Scientist: The target is a thioredoxin-like fold domain-containing protein from Bacillales: MNKNDLIEIFPSVVTNQTDCCDSDNNSEEGCCEESNQFFEESLELKEQLKEHFDKLVNVHLYNYELSMDRVLAQKKLSQLIQERGFGNISEDSVLRYVTPAVVVNGTLVSFATKPQMESVLKVLNK

The starting nanobody, numbered sequentially along its chain, is: QVQLVESGGGLVQAGGSLRLACIASGRTSDIHAMAWFRQAPGKEREFVAAILWRRGFAYYGESVKGRFTISRDNAKNTVYLQMNRLKPEDTAVYFCAATDNSGLYIRSPGEYNFWGQGTQVTVSS

This is the structural model for those sequences.
């Protein structure tokens, strides 16, 4: 039985504005602003996929307010980034360092950068 | 096309410090990650450190963790490698590398599309 493709979108962790980074020595200058931008870019990708594929693919946008989604995202991304040679990034840290991420049929297609439709299409056209 | 130029190499006594810089030019908006690799004579290139461009997450090879620090200055399209407590074993040509591959294997030199010419670091005992 052919199943619809599964696209999992892991948005950036949205940070509180009062906790924004502001130092070059912390190497995360502007991190709060980029995290919000990446969150919005993940929502945009979901809309693009729905518009392009309608019901032909399954798109899951993770919601970290849901404990099931948070735990699954932590476990999946920790394993997938380890396979990419980053070694042990703990499940407690992985969302901060790896999101936004996109996984297509279990394959990590992009991480820690703008999620793009082109990256998804390349894997699906295989 | 991305062009990478390293600077800051040289001769230093063991226990000393050096700071390498890598300036990127050209179509730098597509860079996903930048990294430092090193190659000693007769050996394969070894992963030293990488930084993810938009998130700023840094990662280190085990032999340099705690001694080296990678950082970036997005306004200058520059990545730095601060090397402290240098050992003779750190002697190598240090190469800057960059990639636009959003799903890269971060330690693999084959995943990096753009390379600098290298800068020599020599640590005397």
């Amino acid at each position: 039985m052919n199943k619809n493709d599964l696209i999992e979108i892991f948005p950036s962790v949205v940070t509180n504005q009062t906790d924004c980074c502001d130092s070059d020595n912390n190497s995360e200058e502007g991190c709060c602003e980029e995290s919000n931008q990446f969150f919005e870019e993940s929502l945009e990708l979901k809309e693009q996929l729905k518009e392009h594929f309608d019901k032909l693919v399954n798109v899951h946008l993770y919601n970290y307010e849901l404990s099931m989604d948070r735990v699954l995202a932590q476990k999946k991304l920790s394993q997938l980034i380890q396979e990419r040679g980053f070694g042990n990034i703990s499940e407690d840290s992985v969302l901060r360092y790896v999101t936004p991420a996109v996984v297509v049929n279990g394959t990590l297609v992009s991480f820690a950068t703008k999620p793009q439709m082109e990256s998804v299409l390349k894997v699906l056209n295989k | 096309q991305v062009q990478l130029v390293e600077s800051g190499g040289g001769l230093v006594q063991a226990g000393g410090s050096l700071r390498l810089a890598c300036i990127a030019s050209g179509r730098t908006s597509d860079i996903h990650a930048m990294a430092w690799f090193r190659q000693a004579p007769g050996k394969e290139r070894e992963f030293v450190a990488a930084i993810l461009w938009r998130r700023g997450f840094a990662y280190y090879g085990e032999s340099v963790k705690g001694r080296f620090t990678i950082s970036r200055d997005n306004a200058k399209n520059t990545v730095y490698l601060q090397m402290n407590r240098l050992k003779p074993e750190d002697t190598a040509v240090y190469f800057c590398a960059a990639t636009d591959n959003s799903g890269l294997y971060i330690r693999s030199p084959g995943e990096y599309n753009f390379w600098g010419q290298g800068t020599q670091v020599t640590v005397s005992s």

Colleague: All structures and effects on binding here are a model's plausible guesses, not measurements.

Scientist: What does L52N+Y105I do?

Colleague: It is predicted to weaken binding. The binder's Leu52, in CDR2, lies against target Phe86 and Phe111, and its Tyr105, in CDR3, against Glu83 and Arg84. Polar asparagine probably suits those phenyl rings poorly, but the variant has no reliable pose, and either mutation could be responsible.

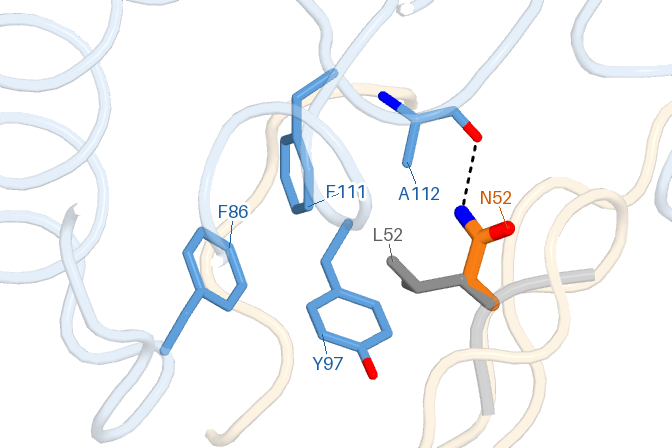
L52N near target Phe86 and Phe111, with the old side chain gray, the new one orange and target residues blue. Each close-up shows one of several predicted models, with close polar atoms joined by dashes; the text goes by what most predictions agree on, which may be fewer bonds.

Scientist: And H32N+R54Y+R55N+T99E?

Colleague: Predicted binding weakens, with no dependable placement. The binder's His32, in CDR1, hydrogen-bonds to the target's Phe111 backbone. In CDR2, Arg54 forms salt bridges with target Glu34 and Glu41, while Arg55 hydrogen-bonds to Ser12 and the Thr99 backbone. Losing both positive charges may be costly. The binder's own Thr99 has no consistent contact to lose.

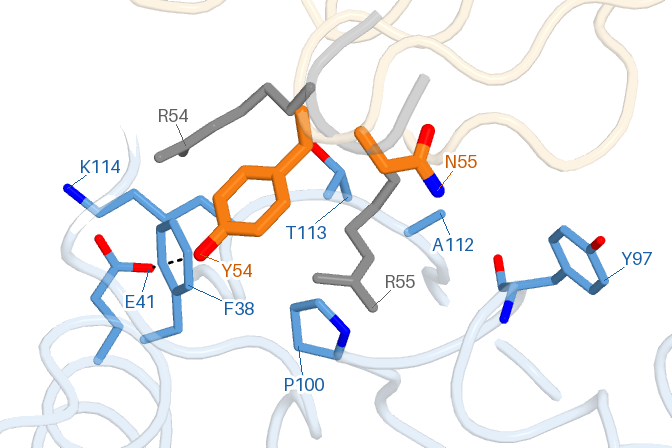
R54Y and R55N near target Phe38, Glu41 and Ala112.

Scientist: What about R54F+R55L?

Colleague: This is predicted to weaken binding, and the pose is uncertain. Both binder arginines touch target Phe38, which hydrophobic replacements might also do, but neither phenylalanine nor leucine can supply their salt bridges or side-chain hydrogen bonds.

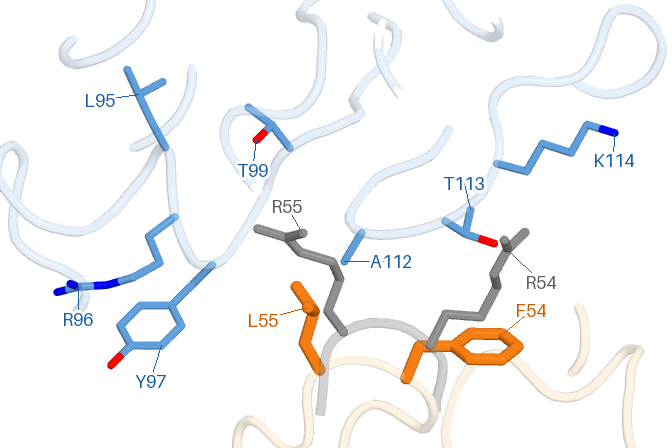
R54F and R55L near target Arg96, Tyr97 and Thr99.

Scientist: How does R55L+L104I fare?

Colleague: The prediction is weaker binding, without a trustworthy pose. The binder's Leu104, in CDR3, only grazes target Arg84 and Phe111, so I suspect the loss of Arg55's hydrogen bonds more, though the mutations aren't separated.

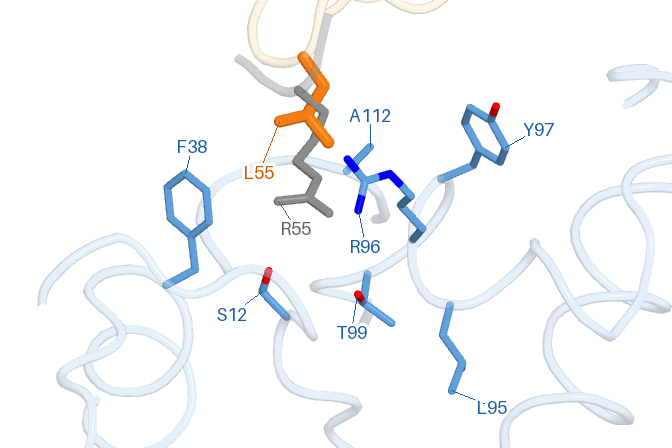
R55L near target Ser12, Phe38 and Thr99.

Scientist: Next is H32N+R54Y+R55N+I106S.

Colleague: Binding is expected to weaken, and the complex is unresolved. Besides losing the histidine and both arginines, the binder gives up Ile106, which rests on target Phe86 and pairs backbones with Arg84. Serine could keep the backbone bond but offers the ring little nonpolar surface.

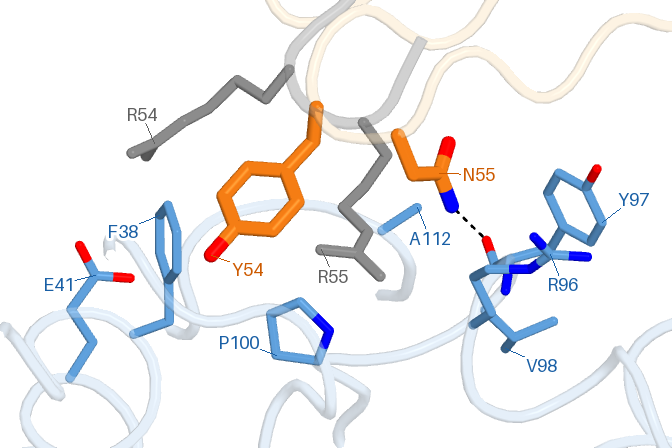
R54Y and R55N near target Phe38, Glu41 and Arg96.

Scientist: And R54Y+I106Y?

Colleague: That is predicted to weaken binding, with no credible pose, so the starting nanobody remains the working design. Tyrosine cannot replace binder Arg54's charge beside the target's glutamates, and at 106 it may be too bulky for the space by target Phe86.

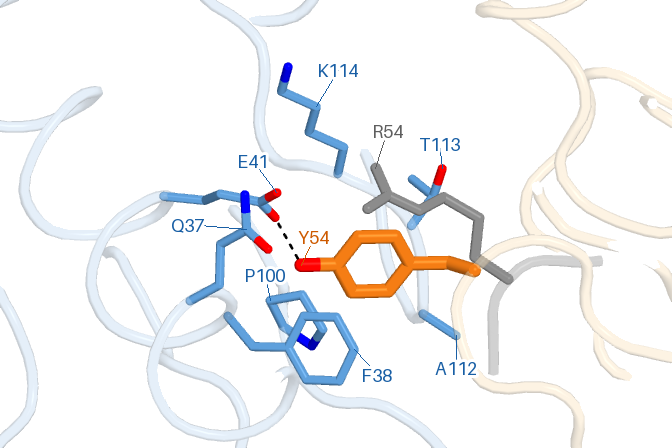
R54Y near target Phe38 and Glu41.

Scientist: What happens with R55K+F57L?

Colleague: It is predicted to strengthen binding greatly, and becomes the working design. The binder's Lys55 keeps the hydrogen bonds to target Ser12 and the Thr99 backbone, adds one to the Arg96 backbone, and lies along Tyr97 instead of Phe38. Its compact charged tip may fit well among those oxygens. Leu57, also in CDR2, covers target Phe86, Ile89 and Tyr97 as phenylalanine did, and binder Tyr59 now reaches Gly87. The contacts point toward lysine, but neither mutation is tested alone.

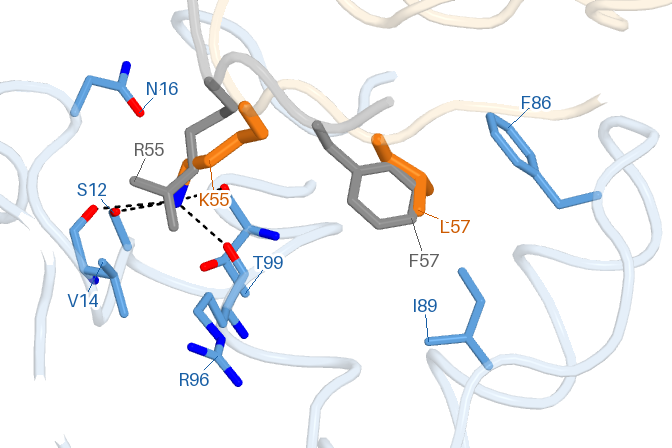
R55K and F57L near target Ser12, Phe86, Ile89, Arg96 and Thr99.

Scientist: From there, what does L52R+Y59F+L104G+I106L do?

Colleague: Predicted binding weakens sharply, and no convincing pose emerges. The binder's Leu52, Tyr59 and Ile106 all touch target Phe86, so its surroundings change from several sides. Arginine brings charge into a nonpolar patch, and glycine at 104 may loosen CDR3.

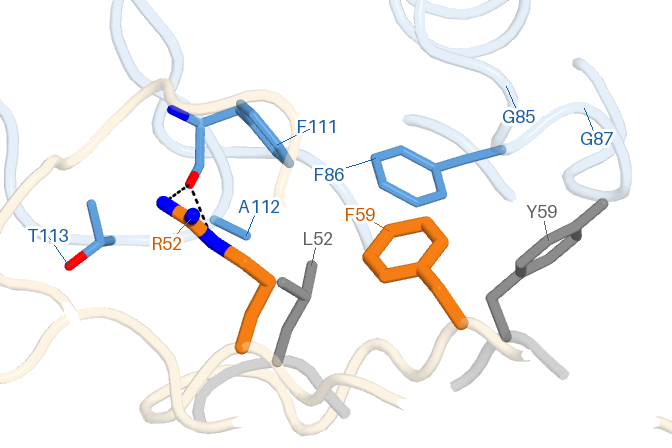
L52R and Y59F near target Phe86, Gly87 and Phe111.

Scientist: And L52F+K55I?

Colleague: Much weaker binding is predicted, with the placement in doubt. Isoleucine has no amino group to make binder Lys55's hydrogen bonds. Phenylalanine at 52 stays hydrophobic but might crowd target Phe86 and Phe111.

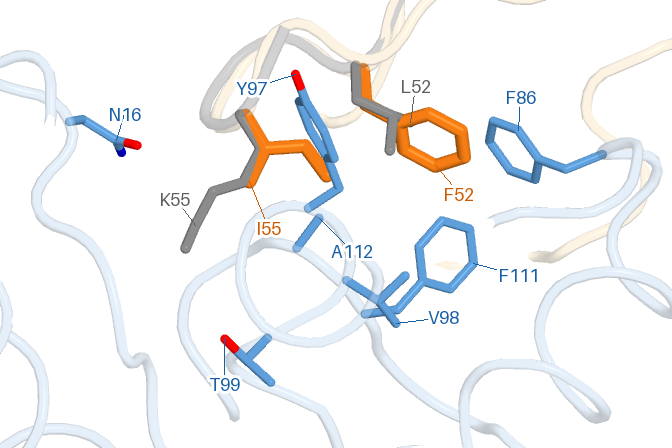
L52F and K55I, with the variant laid onto the earlier design's pose, near target Phe86, Thr99 and Phe111.

Scientist: How about R54Y+L57F?

Colleague: It is predicted to weaken binding considerably, without a reliable pose. Phenylalanine at binder position 57 already fits in the starting complex, so the likelier cause is losing Arg54's salt bridge to target Glu41.

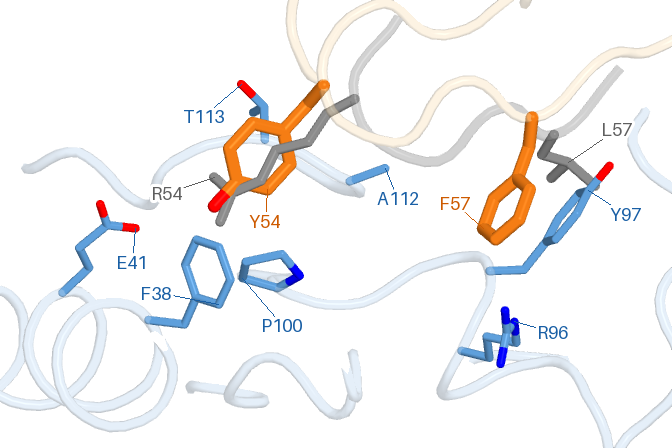
R54Y and L57F near target Phe38, Glu41 and Tyr97.

Scientist: What comes of H32Y+L57V?

Colleague: Modelled binding weakens greatly, and the nanobody shifts. Its His32 hydrogen-bonds to the target's Phe111 backbone and nestles against Phe111, Ala112 and Thr113, whereas the larger Tyr32 only brushes Arg96 and Tyr97. The shorter Val57 retains just target Ile89. Binder Tyr59 picks up Tyr97, but Lys55 loses it, and Leu52 leaves both phenylalanines.

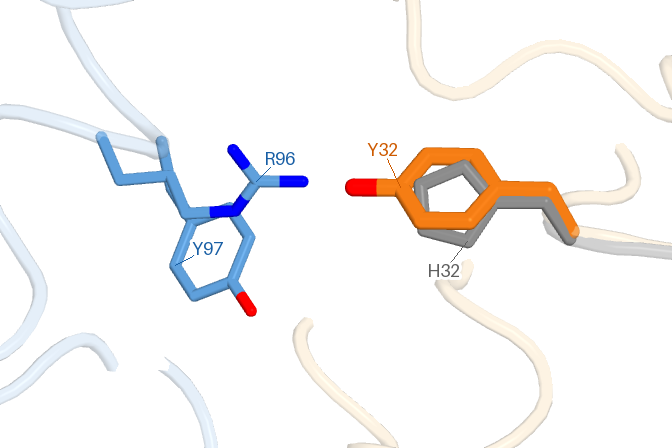
H32Y, with the old binder laid onto the new pose, near target Arg96 and Tyr97.

Scientist: And L57F+N101R+G103S+L104F?

Colleague: This variant is predicted to strengthen binding and is the new working design. In CDR3, Gly103 offers only a backbone hydrogen bond to target Arg84. Ser103 bonds to Arg84 and the Leu108 backbone while fitting against Val109 and Phe111. Binder Phe104 settles on target Phe111, which leucine hardly reached. Phe57 keeps the same partners, Arg101 finds no steady one, and Lys55 loses contact with target Tyr97. The closer fit at 103 and 104 plausibly explains the gain, though no mutation is isolated.

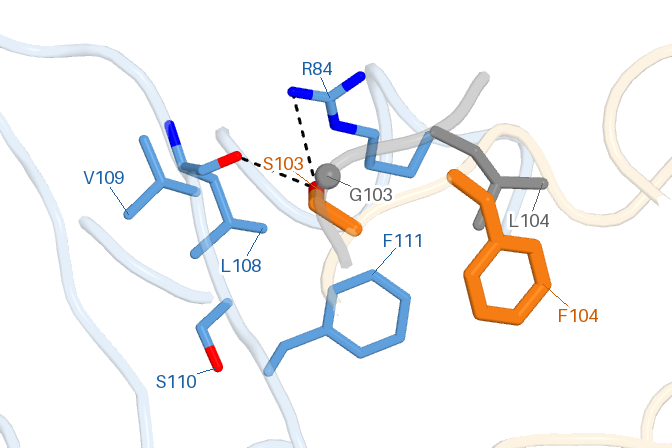
G103S and L104F near target Arg84, Leu108, Val109 and Phe111.

Scientist: What does K55R+F57Y+F104L+I106L give?

Colleague: A large predicted weakening of binding, which the contacts don't really explain. The binder's Arg55 keeps lysine's hydrogen bonds and adds to them, Tyr57 keeps the same partners, and Leu104 touches target Arg84 and Phe111. The visible losses are modest: Leu106 holds target Phe86 but not Gly85, and binder Tyr59 drops a hydrogen bond to the Gly87 backbone.

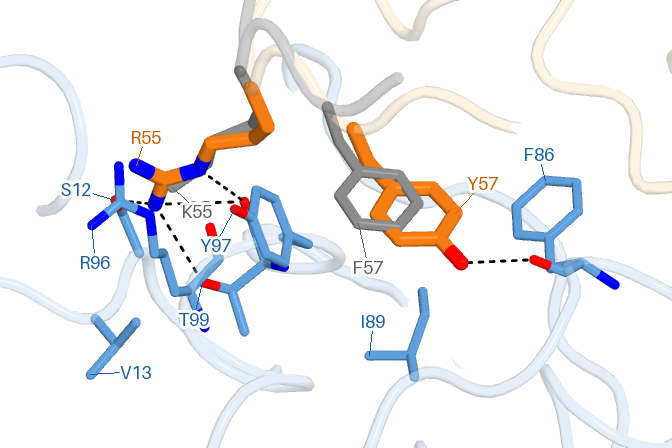
K55R and F57Y near target Ser12, Phe86, Tyr97 and Thr99.

Scientist: And R54P+Y59R+S102Q+Y105R?

Colleague: Binding is predicted to weaken markedly, with no dependable pose. The binder's Ser102, in CDR3, pairs backbones with target Phe111 and hydrogen-bonds to Ser119 and the Val109 backbone, a snug site where glutamine may be too long. Proline removes the salt bridge to target Glu41 and could distort CDR2. The new arginines replace tyrosines lying near target Phe86 and Arg84, and their share is unclear.

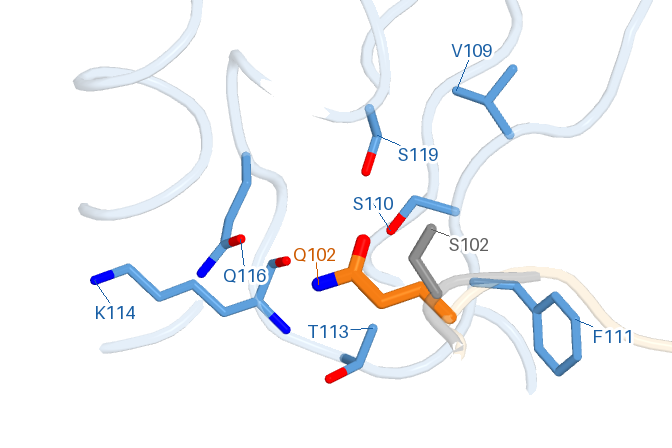
S102Q, with the variant laid onto the earlier design's pose, near target Val109, Phe111 and Ser119.

Scientist: How does S103L+Y105M+I106F+R107Y do?

Colleague: It is predicted to weaken binding. The binder's Leu103 fills serine's site without its hydrogen bonds, and Met105 touches only target Arg84. Phe106 stays on target Phe86 but loses the backbone pairing with Arg84, while Tyr107 drops arginine's bond to the Gly85 backbone. Binder Leu52 and Phe57 also leave Phe86, despite new contacts with target Tyr97 and Asn88. CDR3 seems to need its polar anchors.

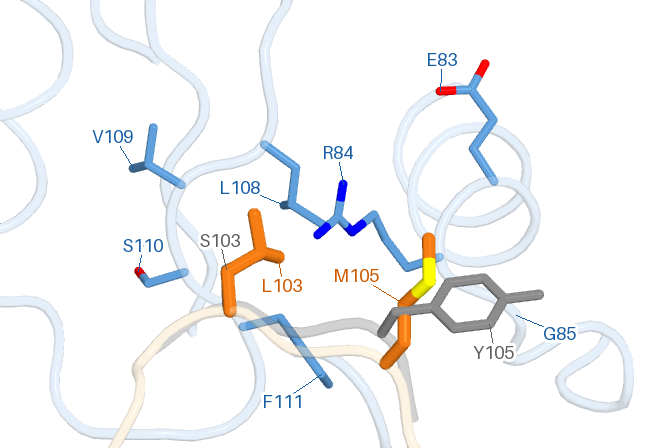
S103L and Y105M near target Glu83, Arg84, Leu108 and Phe111.

Scientist: What about L52R+S103G+Y105L+R107N?

Colleague: Far weaker binding is expected, and the pose is uncertain. Arginine again puts charge beside target Phe86 and Phe111. In the binder's CDR3, glycine removes Ser103's hydroxyl, leucine replaces the ring lying over target Glu83 to Gly85, and asparagine may be too short to reach Gly85. Any of these could contribute.

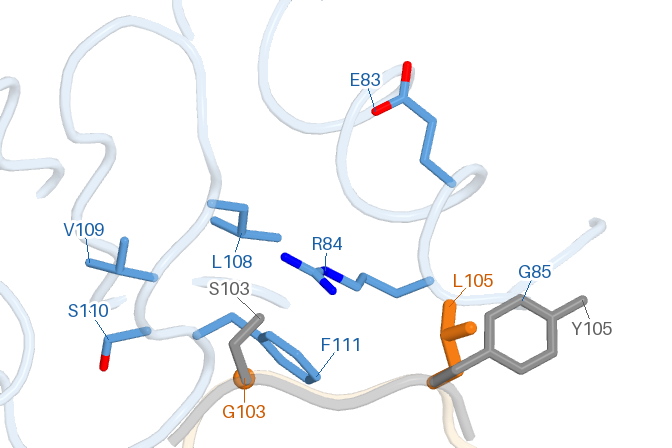
S103G and Y105L, with the variant laid onto the earlier design's pose, near target Glu83, Arg84 and Leu108.

Scientist: And Y59L+Y105R?

Colleague: The pair is predicted to strengthen binding and is carried forward. The binder's Leu59 keeps target Phe86 while giving up Gly87. Arg105 still lies against target Arg84, despite their like charges, and adds a hydrogen bond to the Glu83 backbone. Binder Lys55 regains target Tyr97, and Leu52 loses Phe111. The new bond may help, but these mixed changes don't clearly account for the gain.

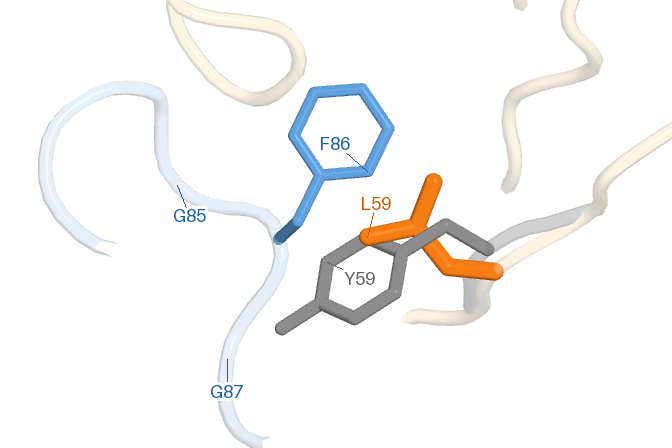
Y59L near target Gly85, Phe86 and Gly87.

Scientist: Which design is best overall?

Colleague: That last variant, with a confidently modelled interface and much stronger predicted binding than the start. It carries R55K+Y59L+N101R+G103S+L104F+Y105R, with position 57 back to phenylalanine.

Its sequence is: QVQLVESGGGLVQAGGSLRLACIASGRTSDIHAMAWFRQAPGKEREFVAAILWRKGFALYGESVKGRFTISRDNAKNTVYLQMNRLKPEDTAVYFCAATDRSSFRIRSPGEYNFWGQGTQVTVSS

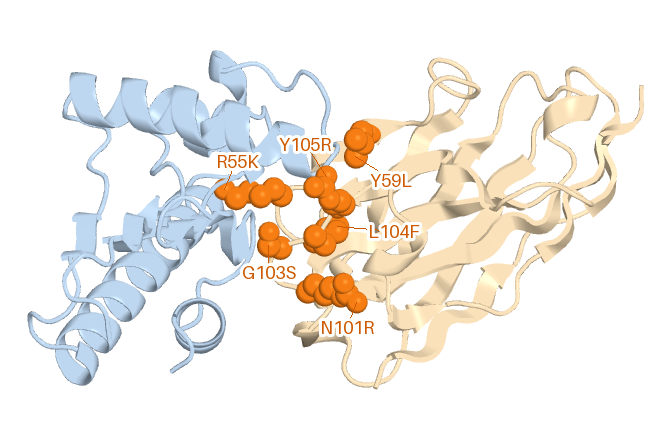
The final complex, with the target pale blue, the binder pale orange and side chains that differ from the start as orange spheres.

Scientist: So what does this target want from a binder?

Colleague: The predictions favor nonpolar packing around the target's Phe86 and Phe111, flanked by hydrogen bonds to its backbone. Binder Leu52, Leu59 and Ile106 surround Phe86, along with phenylalanine or leucine at 57, which also covers Ile89 and Tyr97. Phe104 covers Phe111, and His32 bonds to its backbone.

They also favor positive charges in CDR2, with Arg54 facing target Glu41 and Lys55 reaching Ser12 and the Arg96 and Thr99 backbone. In CDR3, small hydroxyl-bearing serines at 102 and 103 fit along target Leu108 to Phe111, while Arg105, Ile106 and Arg107 hold the backbone from Glu83 to Gly85.

The predictions disfavor variants with uncharged residues at binder positions 54 or 55, polar or bulkier ones at 52, larger ones at 32, 102 or 103, valine at 57, or replacements for Ile106 or Arg107. Every variant combines mutations, so these preferences are inferences from patterns.